# Minibinder design review: ribonuclease VapC

The target is the bacterial ribonuclease VapC.

Target sequence: MRALLDVNVLIALLDQNHISHDPAWHWMESNIESGWATCPITQNGCVRIMSQPTYPNQHTAGEISQRLRQATHQEFHQFWADEVSILEPAIVNWDLLIGPRQLTDIYLLALAVKNNGRFITFDTRISTQMVHGAASEHLTVI

Starting binder: MPRFSEETVEVYLDAAERVADRSGSKAAGVFLLMLPVSLVSPANFAEEVEEVIRRFLRRRRRRRRRR

Computed backbone of the complex, before any changes:
């Protein structure tokens, strides 16, 4: 199944000094042939975070954007448009939402379900029960 | 001059060898396009990645001869 990478997983792959670089890189090595994906939220988030003035060894937004363009220009990568709305009643199980910090992860999981793929994250607190139609194959925590 | 230590690059070349063993040298070369920003400058990406891929291909040819 093609893997939508969480923003922090994508950042970890691109930054050798990231504390989670090694587990992210090892995962990608084992899974790249199954394909990976980005979407507007993960691309924009990666560029914004890595270009913050306080980010260690900071680069400009233009430099990060160019690097991400280079990384995504490959046969294993696919771009997924933002085709899901959390405002649609059959998407999110709102009774199980713990707090607002999970909303982006919930959206990304729902996008992966719509694309018959999986969502890859470091966050152990997300549950497939929060997204209607999500099953264990749709969520990987690394 | 390389921007990275020999030992650092070897980690990424080892990973590419495992990809190549499963899916061939073309897939491994594509995988190496994901080298971290700290190792490969966005401004010099084509030159720096091309050098890493050439090292990988030379290393892989030597291993095939020993098989």
């Amino acid at each position: 199944m093609r893997a939508l990478l969480d923003v922090n997983v994508l950042i970890a792959l691109l930054d050798q000094n990231h504390i989670s670089h090694d587990p992210a890189w090892h995962w990608m090595e084992s899974n790249i042939e199954s394909g990976w994906a980005t979407c507007p939220i993960t691309q924009n988030g990666c560029v914004r975070i890595m270009s913050q003035p306080t980010y260690p060894n900071q680069h400009t937004a233009g430099e990060i954007s160019q690097r991400l363009r280079q990384a995504t220009h490959q046969e294993f990568h696919q771009f997924w448009a933002d085709e899901v709305s959390i405002l649609e009643p059959a998407i999110v199980n709102w009774d199980l939402l713990i707090g607002p910090r999970q909303l982006t992860d919930i959206y990304l999981l729902a996008l992966a379900v719509k694309n018959n793929g999986r969502f890859i994250t470091f966050d152990t607190r997300i549950s497939t029960q929060m997204v209607h139609g999500a099953a264990s194959e749709h969520l990987t925590v690394i | 001059m390389p921007r990275f230590s020999e030992e650092t690059v070897e980690v990424y070349l080892d990973a590419a060898e495992r990809v190549a063993d499963r899916s061939g040298s073309k897939a491994a070369g594509v995988f190496l396009l994901m080298l971290p920003v700290s190792l490969v400058s966005p401004a010099n990406f084509a030159e720096e990645v091309e050098e890493v891929i050439r090292r990988f291909l030379r290393r892989r040819r030597r291993r095939r001869r020993r098989r």

Every structure and binding outcome here comes from a computed prediction, not a measurement.

## 1. M34Y

Met34, in the binder's second helix, rests against target Trp25 and Trp36. With tyrosine in its place, predicted binding is weaker. The candidate has no reliable pose, so any explanation is tentative, but a polar hydroxyl may suit this hydrophobic patch poorly.

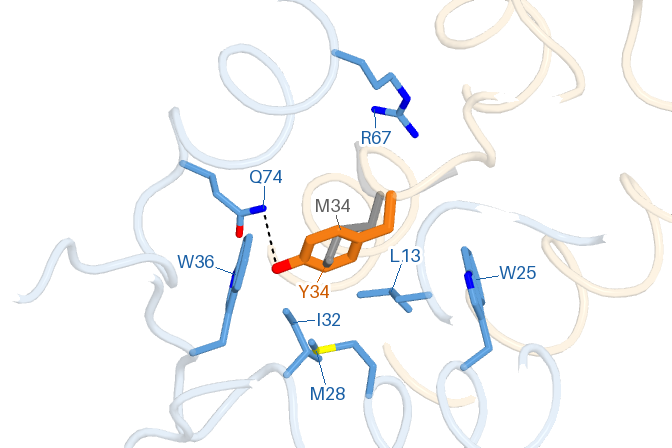
M34Y near target Trp25, Met28 and Trp36, with the old side chain gray, the new one orange and target residues blue. Throughout, dashed lines are the polar contacts of just the one model drawn; only those that persist from model to model count as bonds in the text.

## 2. V37L

Binder loop residue Val37 touches target His59 and Arg67 and makes a backbone-to-backbone hydrogen bond with Leu14. Leucine leaves predicted binding about unchanged and is not kept. It finds no steady contact, and the binder shifts, bringing its Phe4 against target Gln16. Contacts gained elsewhere may offset those lost.

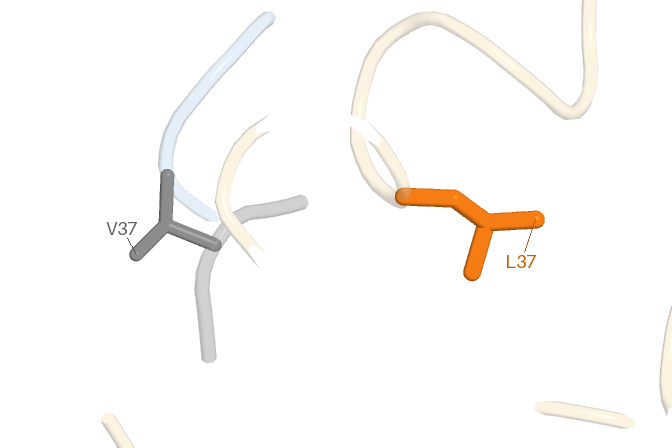
V37L, with the old binder laid onto the new pose and no target residue close enough to draw.

## 3. R22T

Arg22, in the binder's first helix, forms a salt bridge with target Glu33 and a hydrogen bond to the Glu29 backbone. The threonine candidate ranks lower. It cannot be placed with confidence, but a short, neutral side chain probably cannot replace arginine's reach toward this acidic stretch.

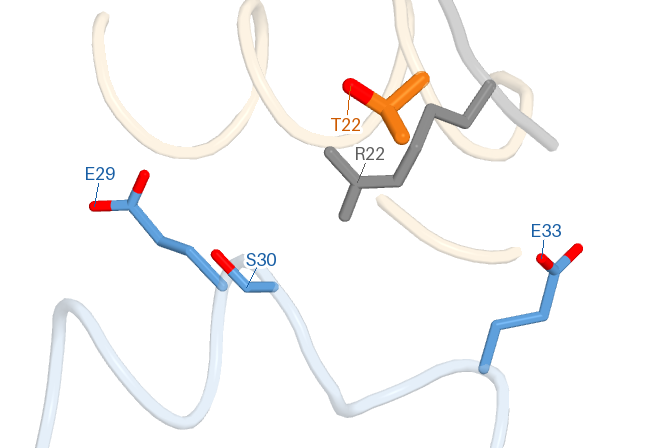
R22T beside target Glu29, Ser30 and Glu33.

## 4. A15V

This substitution enlarges Ala15, a first-helix binder residue lying against target Glu29. Predicted affinity decreases, and no dependable pose emerges. The branched valine may be too bulky where the binder and target helices meet.

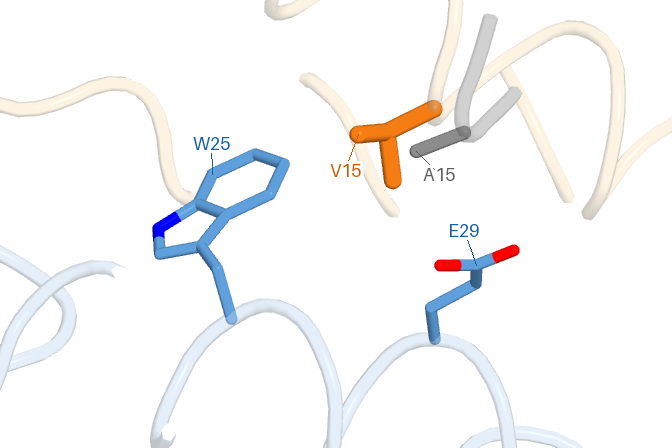
A15V beside target Trp25 and Glu29.

## 5. M34R

Arginine replaces binder Met34 at its contact with target Trp25 and Trp36. The candidate comes out behind in the prediction, leaving the starting design as the running best. Its pose is uncertain, though burying a charge among nonpolar side chains is a plausible cost.

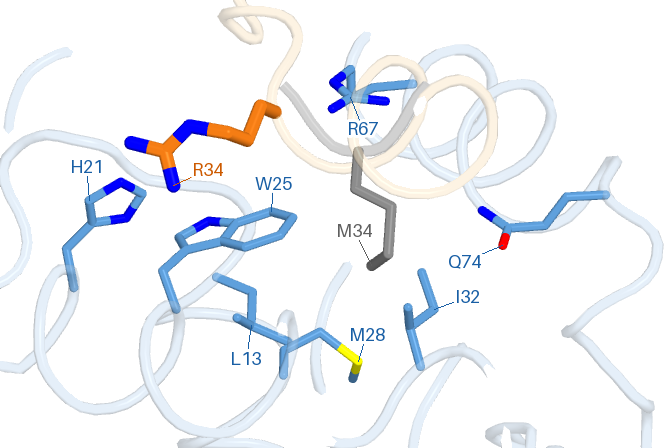
M34R with target residues including Leu13, Trp25 and Met28.

## 6. V30G

Glycine removes the side chain of Val30, which sits in the binder's second helix against target Gln74 and Phe76. Predicted binding is stronger, and this becomes the running best.

The Gly30 backbone hydrogen-bonds to target Gln74, while binder Lys26 meets target Phe76 and binder Val49 meets target Gln70. Losing the side chain may let the helix settle closer, outweighing losses that include the salt bridge from binder Arg22 to target Glu33.

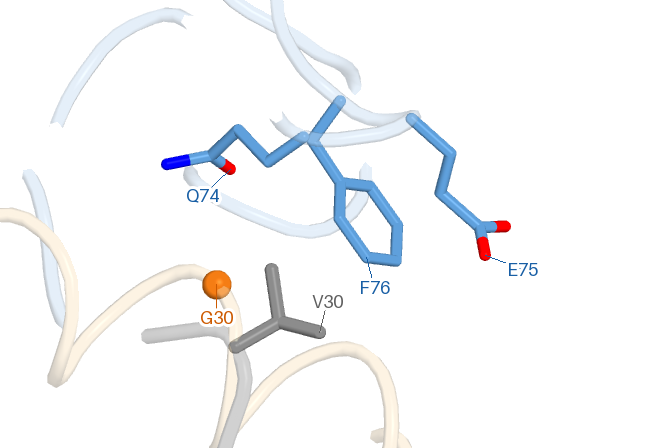
V30G beside target Gln74, Glu75 and Phe76.

## 7. M34F

In the running best, binder Met34 nestles among target Leu13, Trp25, Met28 and Trp36. Phenylalanine ranks about level, so methionine stays. The ring keeps the same partners, and binder Phe45 picks up target Gln66. This suggests that tyrosine's difficulty is its hydroxyl, although that candidate also lacks V30G.

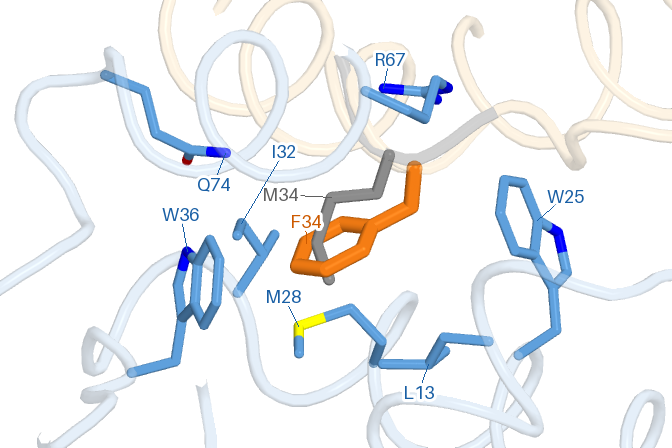
M34F among target Leu13, Trp25, Met28 and Trp36.

## 8. S38N

Ser38, in the binder's loop, only grazes target Leu14, Gln16 and Asn17. With asparagine, predicted affinity increases, and the substitution is carried forward. Asn38 hydrogen-bonds to target Asp15 and the Gln16 backbone, and also lies against Gln16. The longer amide side chain seems to reach polar partners that serine hardly engages in this pose.

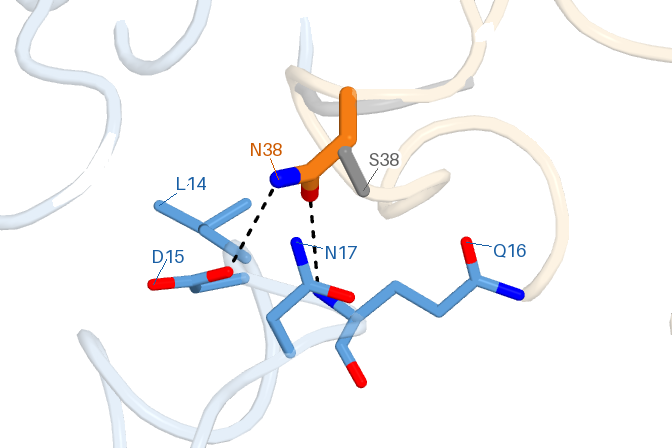
S38N beside target Leu14, Asp15, Gln16 and Asn17.

## 9. A15G

Binder Ala15, now only brushing target Trp25 and Glu29, becomes glycine. The candidate ranks higher and takes over as the running best. Gly15 makes only marginal contact with target Glu29, so no new interaction explains the gain. Together with A15V, the result suggests that less bulk helps the helices fit together.

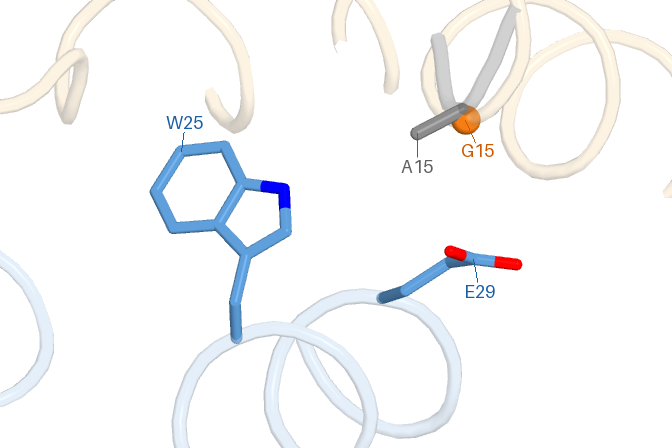
A15G beside target Trp25 and Glu29.

## 10. V49L

Val49, in the binder's third helix, leans on target Gln70. Predicted binding is much weaker with leucine. The new residue has no stable target contact, and the pose shifts, separating binder Arg18, Ser23 and Lys26 from some of their usual interactions with target Glu29, Glu33 and Phe76. The longer side chain may not fit the original arrangement.

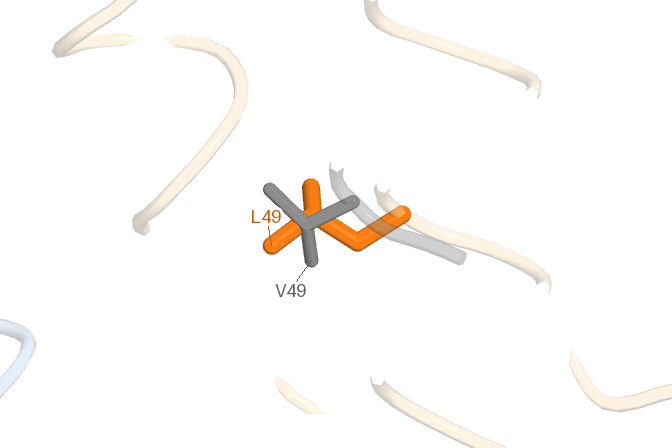
V49L, with the old binder overlaid on the new pose and no target residue near enough to show.

## 11. M34L

Leucine takes the place of binder Met34 among target Leu13, Trp25, Met28 and Trp36. Predicted binding is essentially unchanged, and the running best stands. Leu34 loses target Leu13 but keeps the others, while binder Leu33 gains target Gln74. The patch appears to care more about hydrophobicity than exact shape.

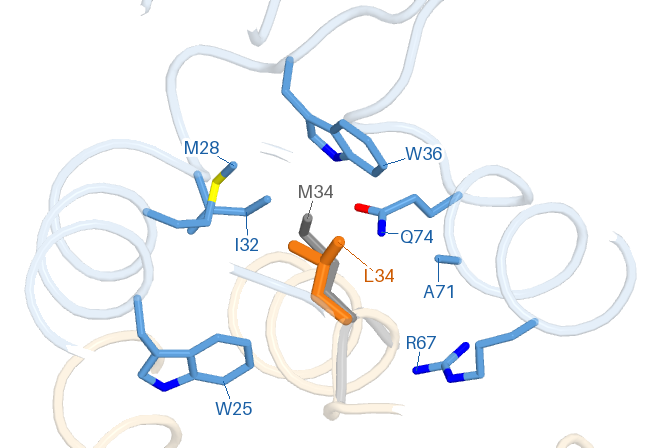
M34L with target residues including Trp25, Met28 and Trp36.

## 12. V37I

Isoleucine adds a carbon to binder Val37, which contacts target Leu14, His59 and Arg67. The prediction is roughly a tie, so valine remains. Ile37 preserves those contacts, including the backbone hydrogen bond, and reaches target Ile64 without evident benefit. Its valine-like branching may explain why it holds the pose where leucine does not.

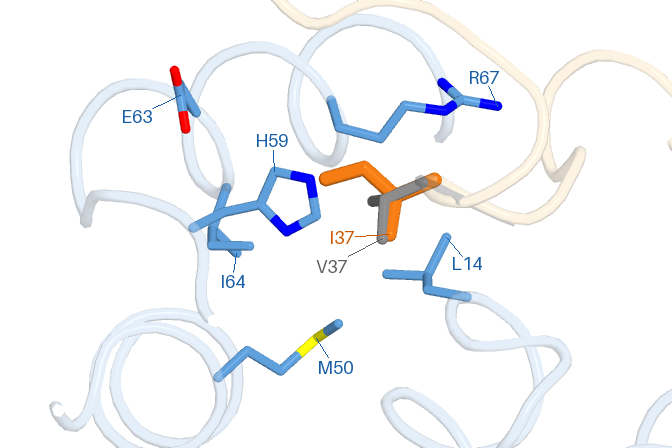
V37I near target Leu14, His59, Ile64 and Arg67.

## 13. F45V

Phe45, in the binder's third helix, spans target Glu63, Gln66 and Arg67. Valine reduces predicted binding. Of those partners it retains only Arg67, probably because it is too short to cover the same surface. New contacts from binder Pro36 and Pro42 to target His21 and His59 apparently do not compensate.

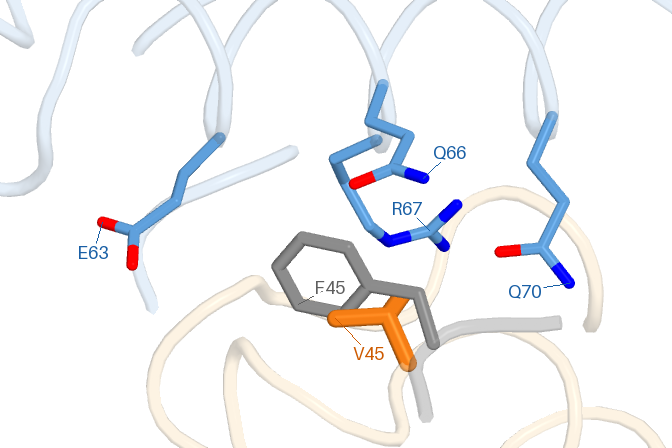
F45V beside target Glu63, Gln66, Arg67 and Gln70.

## 14. V19N

Asparagine replaces Val19, which meets target Glu29 from the binder's first helix. This candidate comes out far behind in the prediction. Asn19 has no lasting target contact, the pose moves, and binder Tyr12 loses target His21 and Trp25. Valine's nonpolar surface may help seat this helix, and asparagine is also generally unfavorable within helices.

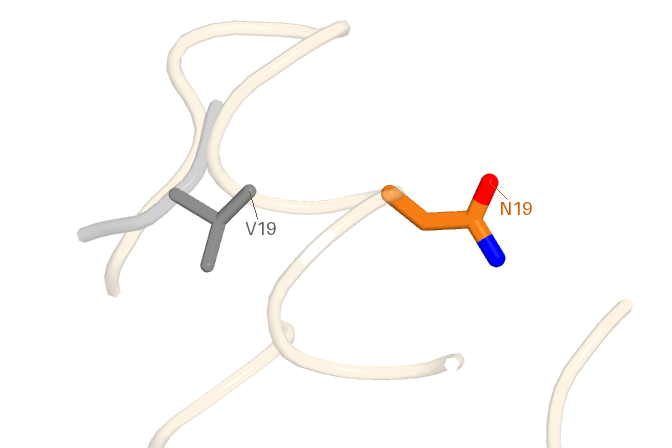
V19N, with the old binder superposed on the new pose and no target residue within drawing range.

## 15. P36N

Binder Pro36 lies in the loop, against target Leu14, Asp15 and Gln16. On changing it to asparagine, predicted affinity decreases sharply. Asn36 touches target Trp25 in a shifted pose, and backbone hydrogen bonds disappear from binder Leu33 to target Arg67 and from binder Val37 to target Leu14. Proline's rigid ring likely holds the loop in shape for those bonds.

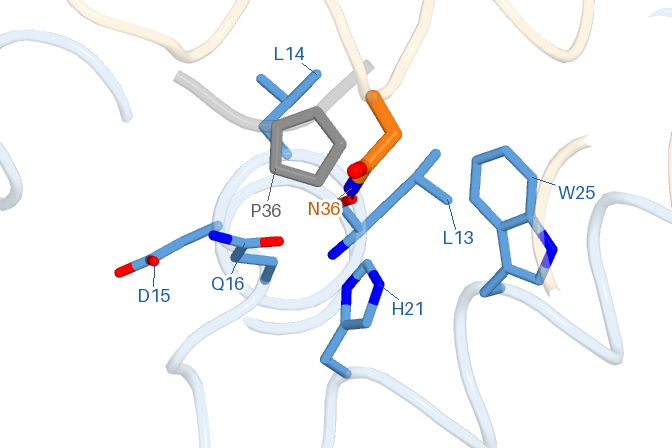
P36N near target Leu14, Asp15, Gln16 and Trp25.

## 16. G30V

Binder Gly30, whose backbone hydrogen-bonds to target Gln74, returns to valine. The candidate ranks lower, so glycine stays. Val30 touches target Gln74 and Phe76 but lacks the hydrogen bond. Binder Lys26 trades target Phe76 for a salt bridge with Glu75, and binder Met34 loses target Met28. As in candidate 6, the side chain seems to obstruct a close fit.

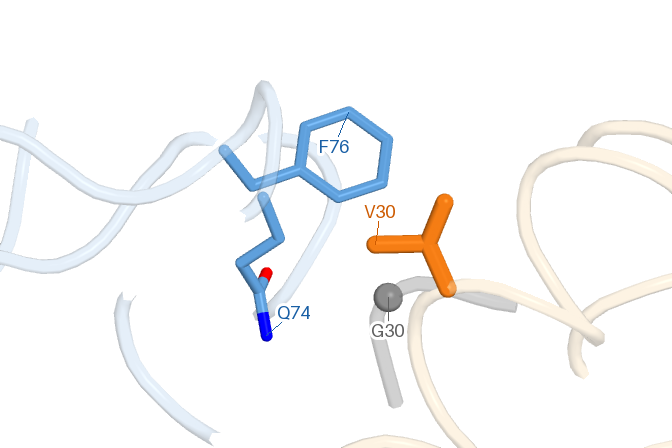
G30V beside target Gln74 and Phe76.

## The final design and what the target favors

The overall best is candidate 9, which carries V30G, S38N and A15G. It ranks far higher than the starting design, and its interface is predicted with confidence.

Final binder: MPRFSEETVEVYLDGAERVADRSGSKAAGGFLLMLPVNLVSPANFAEEVEEVIRRFLRRRRRRRRRR

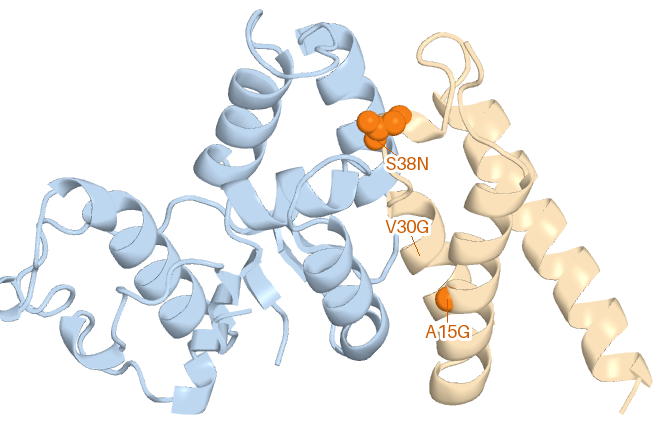
The final complex, with the target pale blue, the binder pale orange and the A15G, V30G and S38N sites as orange spheres.

The predictions favor a hydrophobic residue at binder position 34, facing target Trp25, Met28 and Trp36. Methionine, phenylalanine and leucine serve about equally, while tyrosine and arginine fare worse. Glycine is favored at binder positions 15 and 30, where space appears tight and valine is best avoided.

In the binder's loop, the predictions favor rigid Pro36, valine or isoleucine at 37 to preserve the pose, and Asn38 to hydrogen-bond with target Asp15 and Gln16. On the flanks, they favor the binder's nonpolar Val19 and long, positive Arg22 toward target Glu29 and Glu33, its broad Phe45 across target Glu63, Gln66 and Arg67, and its compact Val49 against target Gln70.

The shorter side chains tried at 22 and 45 reduce predicted binding. The substitutions most worth avoiding are V19N, P36N and V49L, each of which shifts the pose and brings a large predicted loss.